# Substitutions in a minibinder against a UspA domain protein

The target is a UspA domain-containing protein from an unclassified Alicyclobacillus, and the sequence here may be one domain of it. Its site combines a helix bearing tryptophans with a nearby β-strand and the surrounding loops.

Target sequence: MKKILLATDGSDSAMHAASVANQWMEAWPEAKLEMVYVTQVYSAAVGSNISVDFAEELARDVEARFTAAFEGKLDRVAFSHVTDVASPAIVLSRIAEQDNFDMIIVGSHGRSAINRMVLGSVSHGLVNRAKVPVLVVRN

Starting minibinder, 69 residues: DEELRRFARALVRAFERDGLLEAIVVFPGEEDAEILAASLPELGVELYERTANGEPRYGVVAISYSLRQ

Predicted structure:
Amino acid sequence: MKKILLATDGSDSAMHAASVANQWMEAWPEAKLEMVYVTQVYSAAVGSNISVDFAEELARDVEARFTAAFEGKLDRVAFSHVTDVASPAIVLSRIAEQDNFDMIIVGSHGRSAINRMVLGSVSHGLVNRAKVPVLVVRN
Amino acid sequence: DEELRRFARALVRAFERDGLLEAIVVFPGEEDAEILAASLPELGVELYERTANGEPRYGVVAISYSLRQ
């Protein structure tokens, strides 16, 4: 286990997944973690600069919370913000394959209400697409 | 098998230290899921196939931490 992808949208579910990812890094001291925050844009036509600015502000807030979750391991952790027209599940699956990640860790739901038997759109999409193990963390 | 046993130990630590009640681990194939389940006889590990919109899916493992101990 050398590279772990942590998918996040900045939600509490994602922070719980970050705590679990921290345990994986203790189990594999050589492992590096990349936390990826994906902003999906729904149109190839460029939105206003306000939309881009808000996405960057949210990404900085997510990064700040991420740093706190991995205190003491920051030399092994990286954060990336990706914007794409493709869904987050497609983007994350491509990154995991192209950059030779060994696994993906993701929360079970995004920001909305939670059903234990139902996965959120990102986790459901990753389960259906990824060619590496996907650990879905449920709260 | 060594890597999967290490994976199993990491799951146990996450349950014990982080208060997890349930995690879902999905492998591309069922073989790794079956080996993981055999490595965790004292956890409430269930093997199942998850059907998405009427199509079978393979390699789905639901793992629940048992509080019976």

In the starting model, the binder's first helix lies against target V20, Q23, W24 and W28, while its first strand pairs with the backbone of target V134, V136 and R138. All structures and changes in binding described here are computed, and none is measured. Each variant is made from, and compared with, the parent sequence, meaning the best design so far.

## E3K, R6A and F27W

What happens when E3K and R6A in the binder's first helix join F27W in its first strand?

Result: Predicted binding is reduced. In the parent sequence, binder E3 and R6 hydrogen-bond to the backbone of target M1 and A27, respectively, and both touch target W28, while binder F27 rests against target P133. The variant cannot be placed reliably, and no single substitution can be blamed.

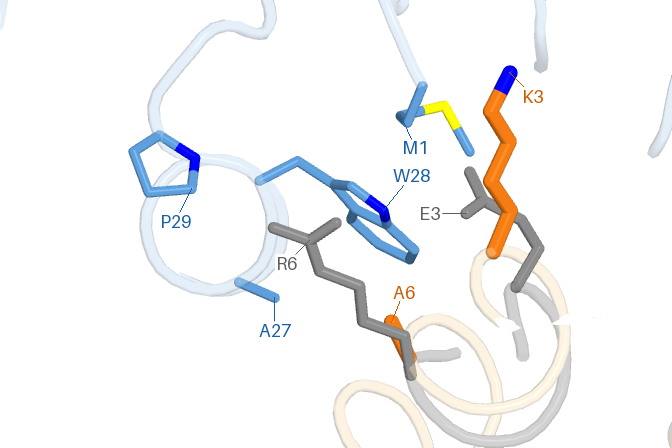
R6A and E3K near target M1, A27 and W28, with old side chains in gray, new ones in orange and target residues in blue. In every panel, a dashed line is a polar contact in that particular model; some don't hold up in repeat predictions, and the text doesn't count them.

## R6F

How does an aromatic ring fare at binder position 6?

Result: The modelled interface deteriorates. Phenylalanine could in principle lie against target W28, but it cannot donate arginine's hydrogen bond to the backbone of target A27. That loss is a plausible cause, although the variant's placement is uncertain.

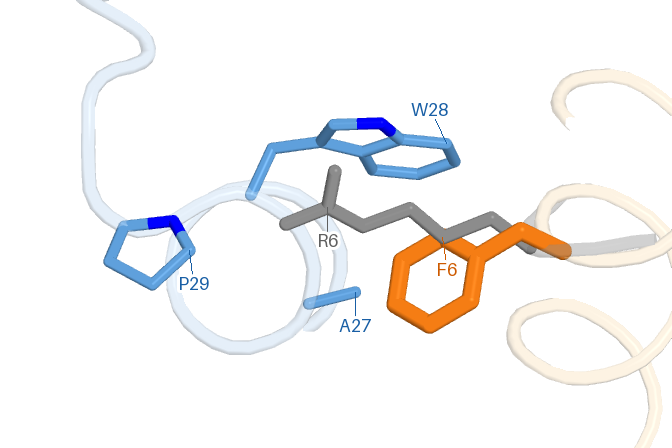
R6F beside target A27, W28 and P29.

## A10G

What follows from removing the methyl group of binder A10, in the first helix?

Result: A10G reduces predicted binding. Alanine sits against target W24 and W28, and with glycine no dependable bound arrangement emerges. Glycine probably gives up nonpolar contact and also makes the helix more flexible.

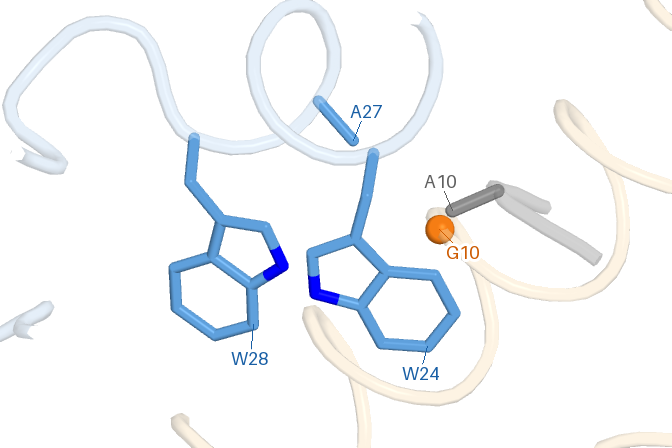
A10G beside target W24, A27 and W28.

## R6S

What does a small polar side chain do at binder position 6?

Result: Predicted binding is reduced, so the starting design remains the parent sequence. The model leaves serine's contacts unresolved. Its short side chain probably cannot match arginine in both covering target W28 and reaching the backbone of target A27.

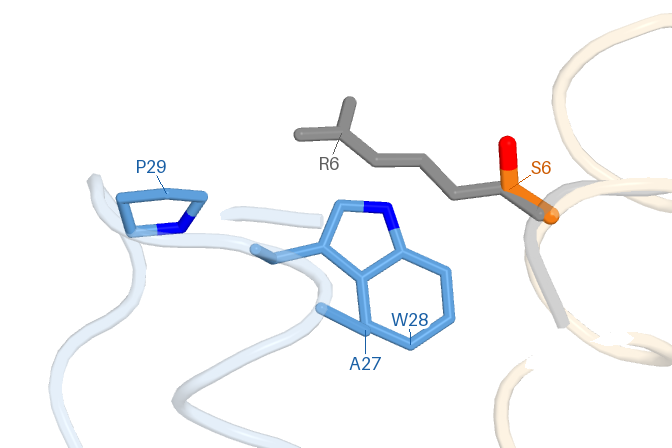
R6S near target A27, W28 and P29.

## D18H

How does histidine compare with aspartate at binder position 18, late in the first helix?

Result: Predicted binding is improved, and D18H is carried forward. Aspartate hydrogen-bonds to target S19, whereas histidine lies against target S19, V20 and Q23. The ring seems to suit this partly nonpolar patch by covering more of it. Elsewhere, binder F7, A52 and R57 gain contacts, while binder I24 and P28 lose some.

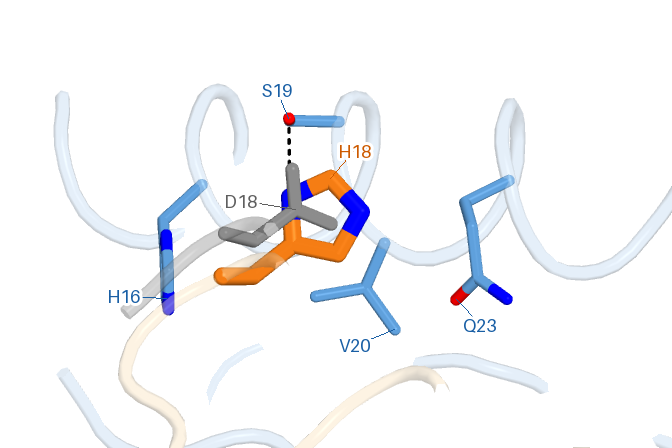
D18H with target H16, S19, V20 and Q23.

## E22R

What is the effect of reversing the charge at position 22, in the binder's first strand?

Result: The modelled interface deteriorates. Binder E22 holds target R138 through backbone pairing, side-chain contact and a salt bridge. Arginine only grazes target I114, N115 and R138, suggesting that two facing positive charges loosen this end of the strand pairing.

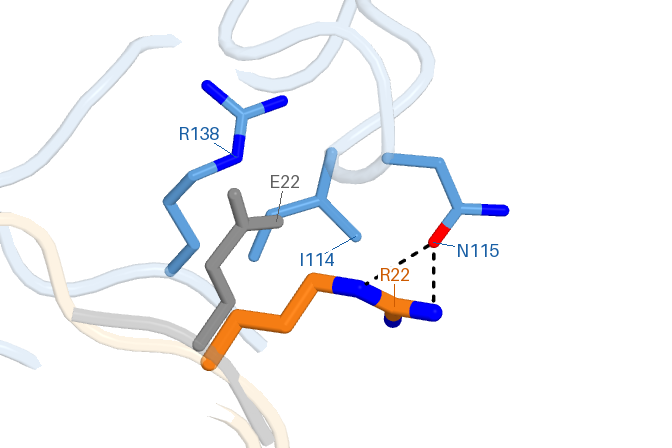
E22R near target I114, N115 and R138.

## A10E

What happens when binder A10 becomes glutamate?

Result: Predicted binding is greatly improved, and A10E enters the parent sequence. Glutamate keeps alanine's contacts with target W24 and W28, reaches target A27, and adds hydrogen bonding to target Q23. The longer side chain probably fills this spot better, so the gain need not come from its charge. Farther away, binder E55 gains a salt bridge to target K131.

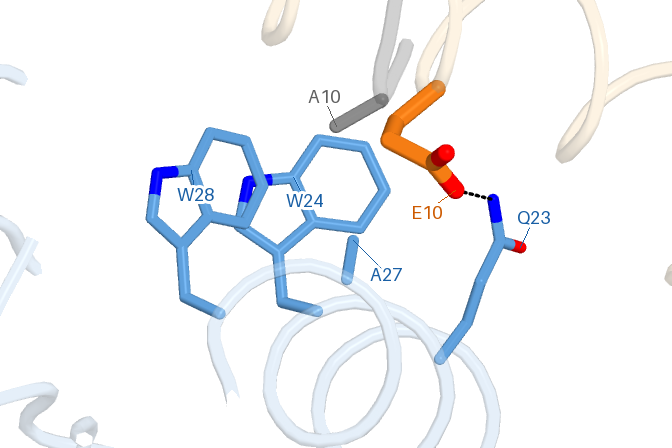
A10E among target Q23, W24, A27 and W28.

## F7Y

What does a hydroxyl on the ring of binder F7, in the first helix, do?

Result: Predicted binding is reduced. Tyrosine retains phenylalanine's contacts with target W24, W28 and M103 and adds target M1, so the contacts alone do not explain the loss. One possibility is the cost of burying a hydroxyl among nonpolar side chains.

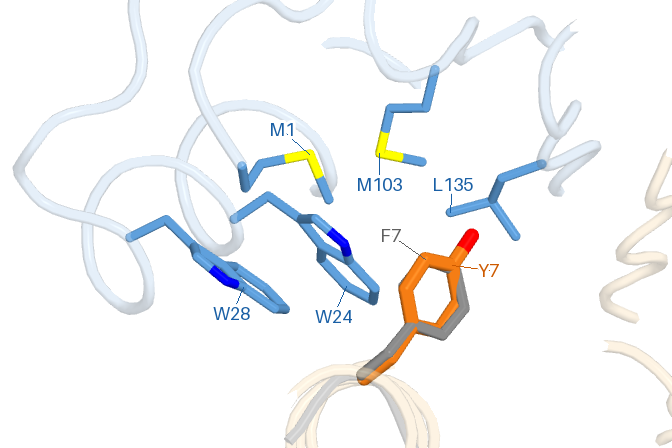
F7Y among target M1, W24, W28 and M103.

## E10A, I24P and N53D

How does the binder respond to E10A in its first helix, I24P in its first strand and N53D in a loop?

Result: The modelled interface deteriorates sharply. No reliable placement remains. E10A undoes a favorable substitution, proline lacks the backbone NH that binder I24 may use in pairing with target V136, and aspartate lacks the amide with which binder N53 can bond to the backbone of target N128. Each could contribute.

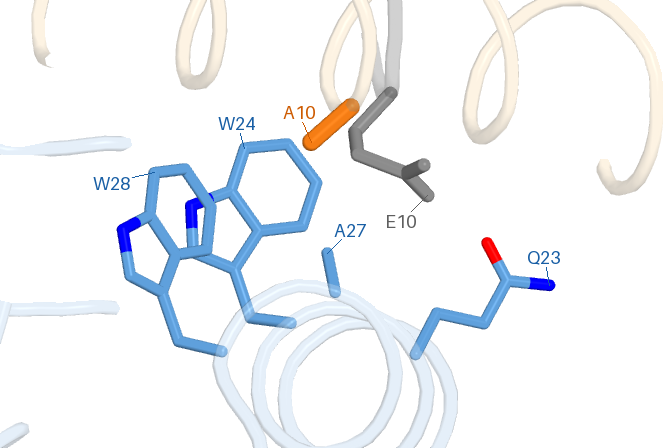
E10A beside target Q23, W24, A27 and W28.

## F7W, G44A and G59Y

What comes of combining F7W with G44A and G59Y, in the binder's second and third strands?

Result: The modelled interface improves, and all three substitutions are kept. Binder W7 still meets target W28 and M103, and exchanges target W24 for M1 and P133. Binder Y59 reaches target V127, where glycine makes no lasting contact, while position 44 stays out of the interface. Added nonpolar contact is a reasonable explanation, but the credit cannot be divided.

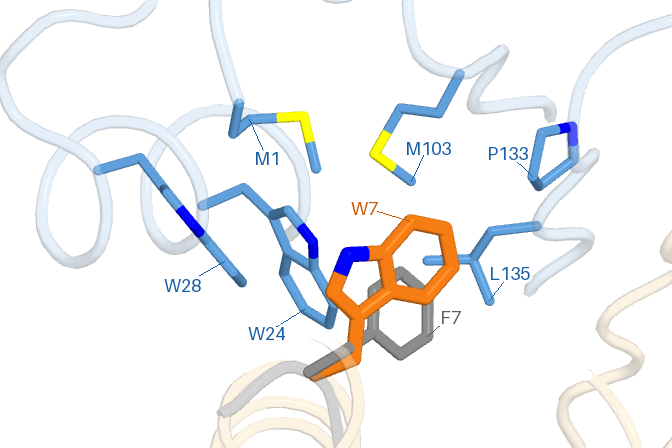
F7W with target M1, W24, W28, M103 and P133.

## E46Y

What does tyrosine do in place of E46, in the binder's second strand?

Result: Predicted binding is essentially unchanged, and the parent sequence keeps E46. Glutamate only brushes target R116, and tyrosine finds no consistent partner, as might be expected at the margin of the site.

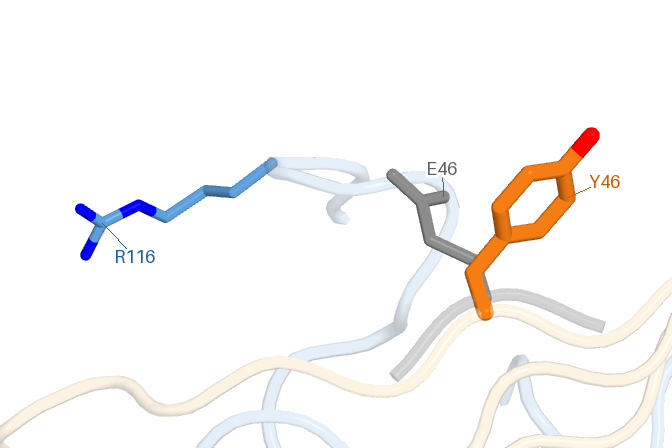
E46Y near target R116.

## H18S

How does serine fare at binder position 18?

Result: Predicted binding is greatly reduced. In the parent sequence, histidine covers target S19 and V20 and hydrogen-bonds to target Q23, but with serine the binder's position becomes uncertain. Like the original aspartate, serine is probably too short to span this patch.

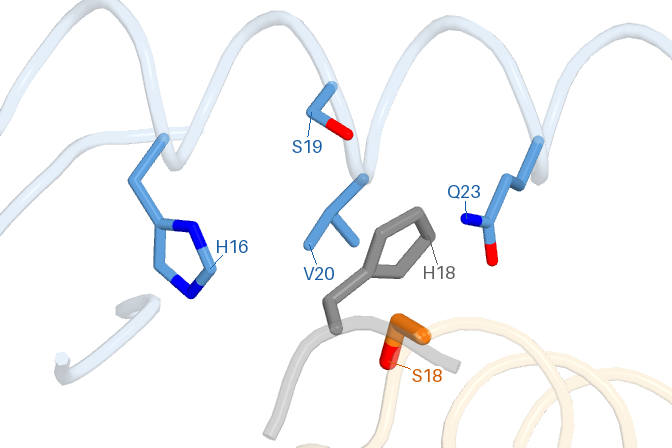
H18S with target H16, S19, V20 and Q23.

## E10W, H18Q and E22S

What happens when binder positions 10, 18 and 22 change together?

Result: The modelled interface deteriorates markedly. Binder W10 touches target V20, Q23, W24 and W28 but loses the hydrogen bonding to target Q23 and the contact with target A27. Binder Q18 still bonds to target Q23 but leaves S19 and V20. Binder S22 keeps its backbone pairing with target R138 and lets go of target M117. These losses may add up, though their shares are unknown.

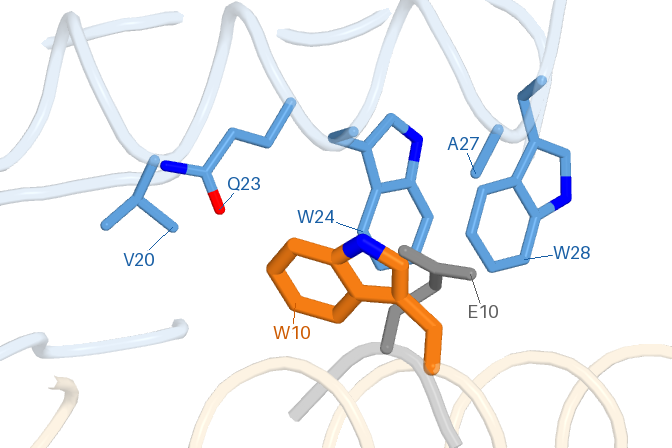
E10W among target V20, Q23, W24, A27 and W28.

## S64P

What is the effect of proline at position 64, in a loop near the binder's end?

Result: Predicted binding is improved, and S64P is carried forward. Neither residue makes lasting contact with the target. Binder R57 gains a hydrogen bond to the backbone of target N128 and nears the like-charged target K131, but the same shifts accompany E46Y without benefit. The contacts therefore leave the gain unexplained, though proline may stiffen the loop.

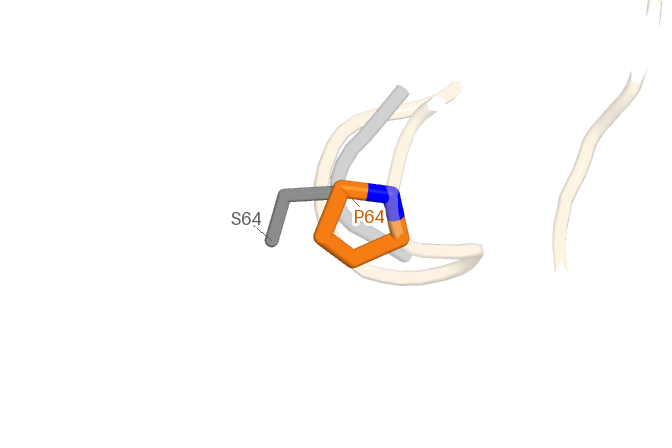
S64P, with no target residue close enough to be drawn.

## E10L, S39N and V61R

How does E10L fare alongside S39N in the binder's second helix and V61R in its third strand?

Result: Predicted binding stays about the same, and the parent sequence is retained. Leucine touches target Q23, W24, A27 and W28 and preserves the backbone hydrogen bond with Q23, though glutamate's side-chain bond is gone. Binder positions 39 and 61 have no regular target partner before or after. This suggests that fit matters more than charge at position 10, unless the other substitutions compensate.

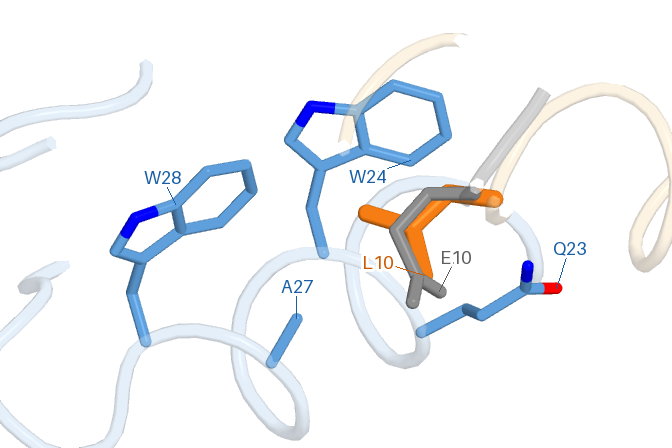
E10L among target Q23, W24, A27 and W28.

## Y59H

How does histidine compare with tyrosine at binder position 59?

Result: Predicted binding is effectively unchanged, so Y59 stays. Either ring rests against target V127, which may be all this position needs. Binder R57 loses contacts with target N128 and R129 at no evident cost.

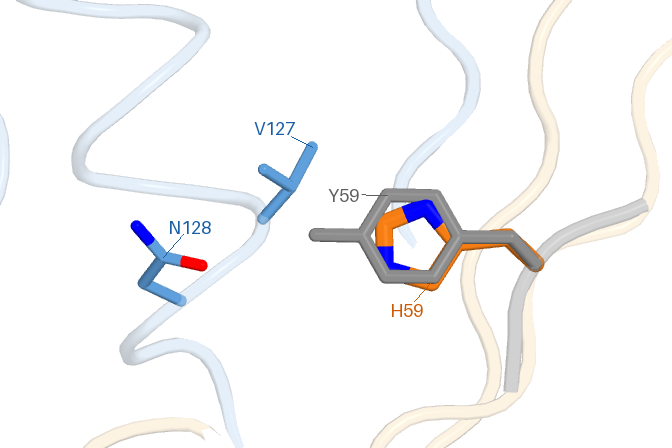
Y59H beside target V127 and N128.

## The resulting design

The best design overall carries F7W, A10E, D18H, G44A, G59Y and S64P. Its predicted binding is greatly improved over the start, and its interface is modelled with confidence.

Final sequence: DEELRRWARELVRAFERHGLLEAIVVFPGEEDAEILAASLPELAVELYERTANGEPRYYVVAIPYSLRQ

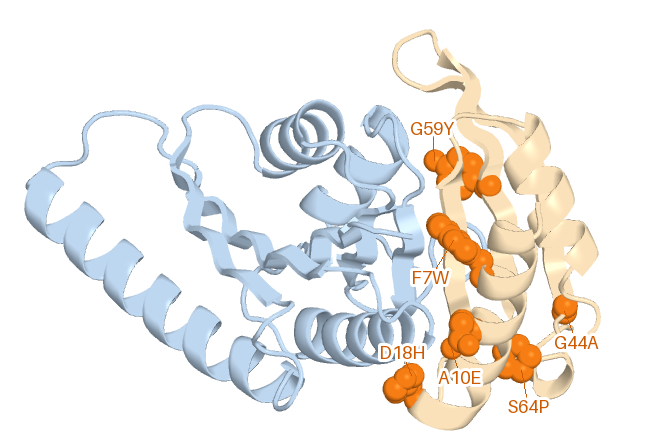
The whole final complex, with the target pale blue, the binder pale orange and side chains that differ from the start as orange spheres.

## What does this target want from a binder?

The predictions favor a helix that covers target W24 and W28 and hydrogen-bonds around their edges. On the binder, that means arginine at 6, phenylalanine or tryptophan at 7, and histidine at 18 to span target S19, V20 and Q23. Binder position 10 favors a medium-length side chain reaching target Q23 and A27: glutamate gives the largest predicted gain, and leucine appears tolerated.

They also favor a strand paired with target V134, V136 and R138, with glutamate at binder position 22 and the nonpolar I24 and V26 retained. A ring at binder position 59 can cover target V127, although its own benefit is not isolated, and proline at 64 helps in the model from outside the interface.

The predictions argue against phenylalanine or serine at binder position 6, tyrosine at 7, glycine or alanine at 10, short side chains at 18 and arginine at 22. Tryptophan at 10 and proline at 24 are also suspect, though each appears only alongside other substitutions.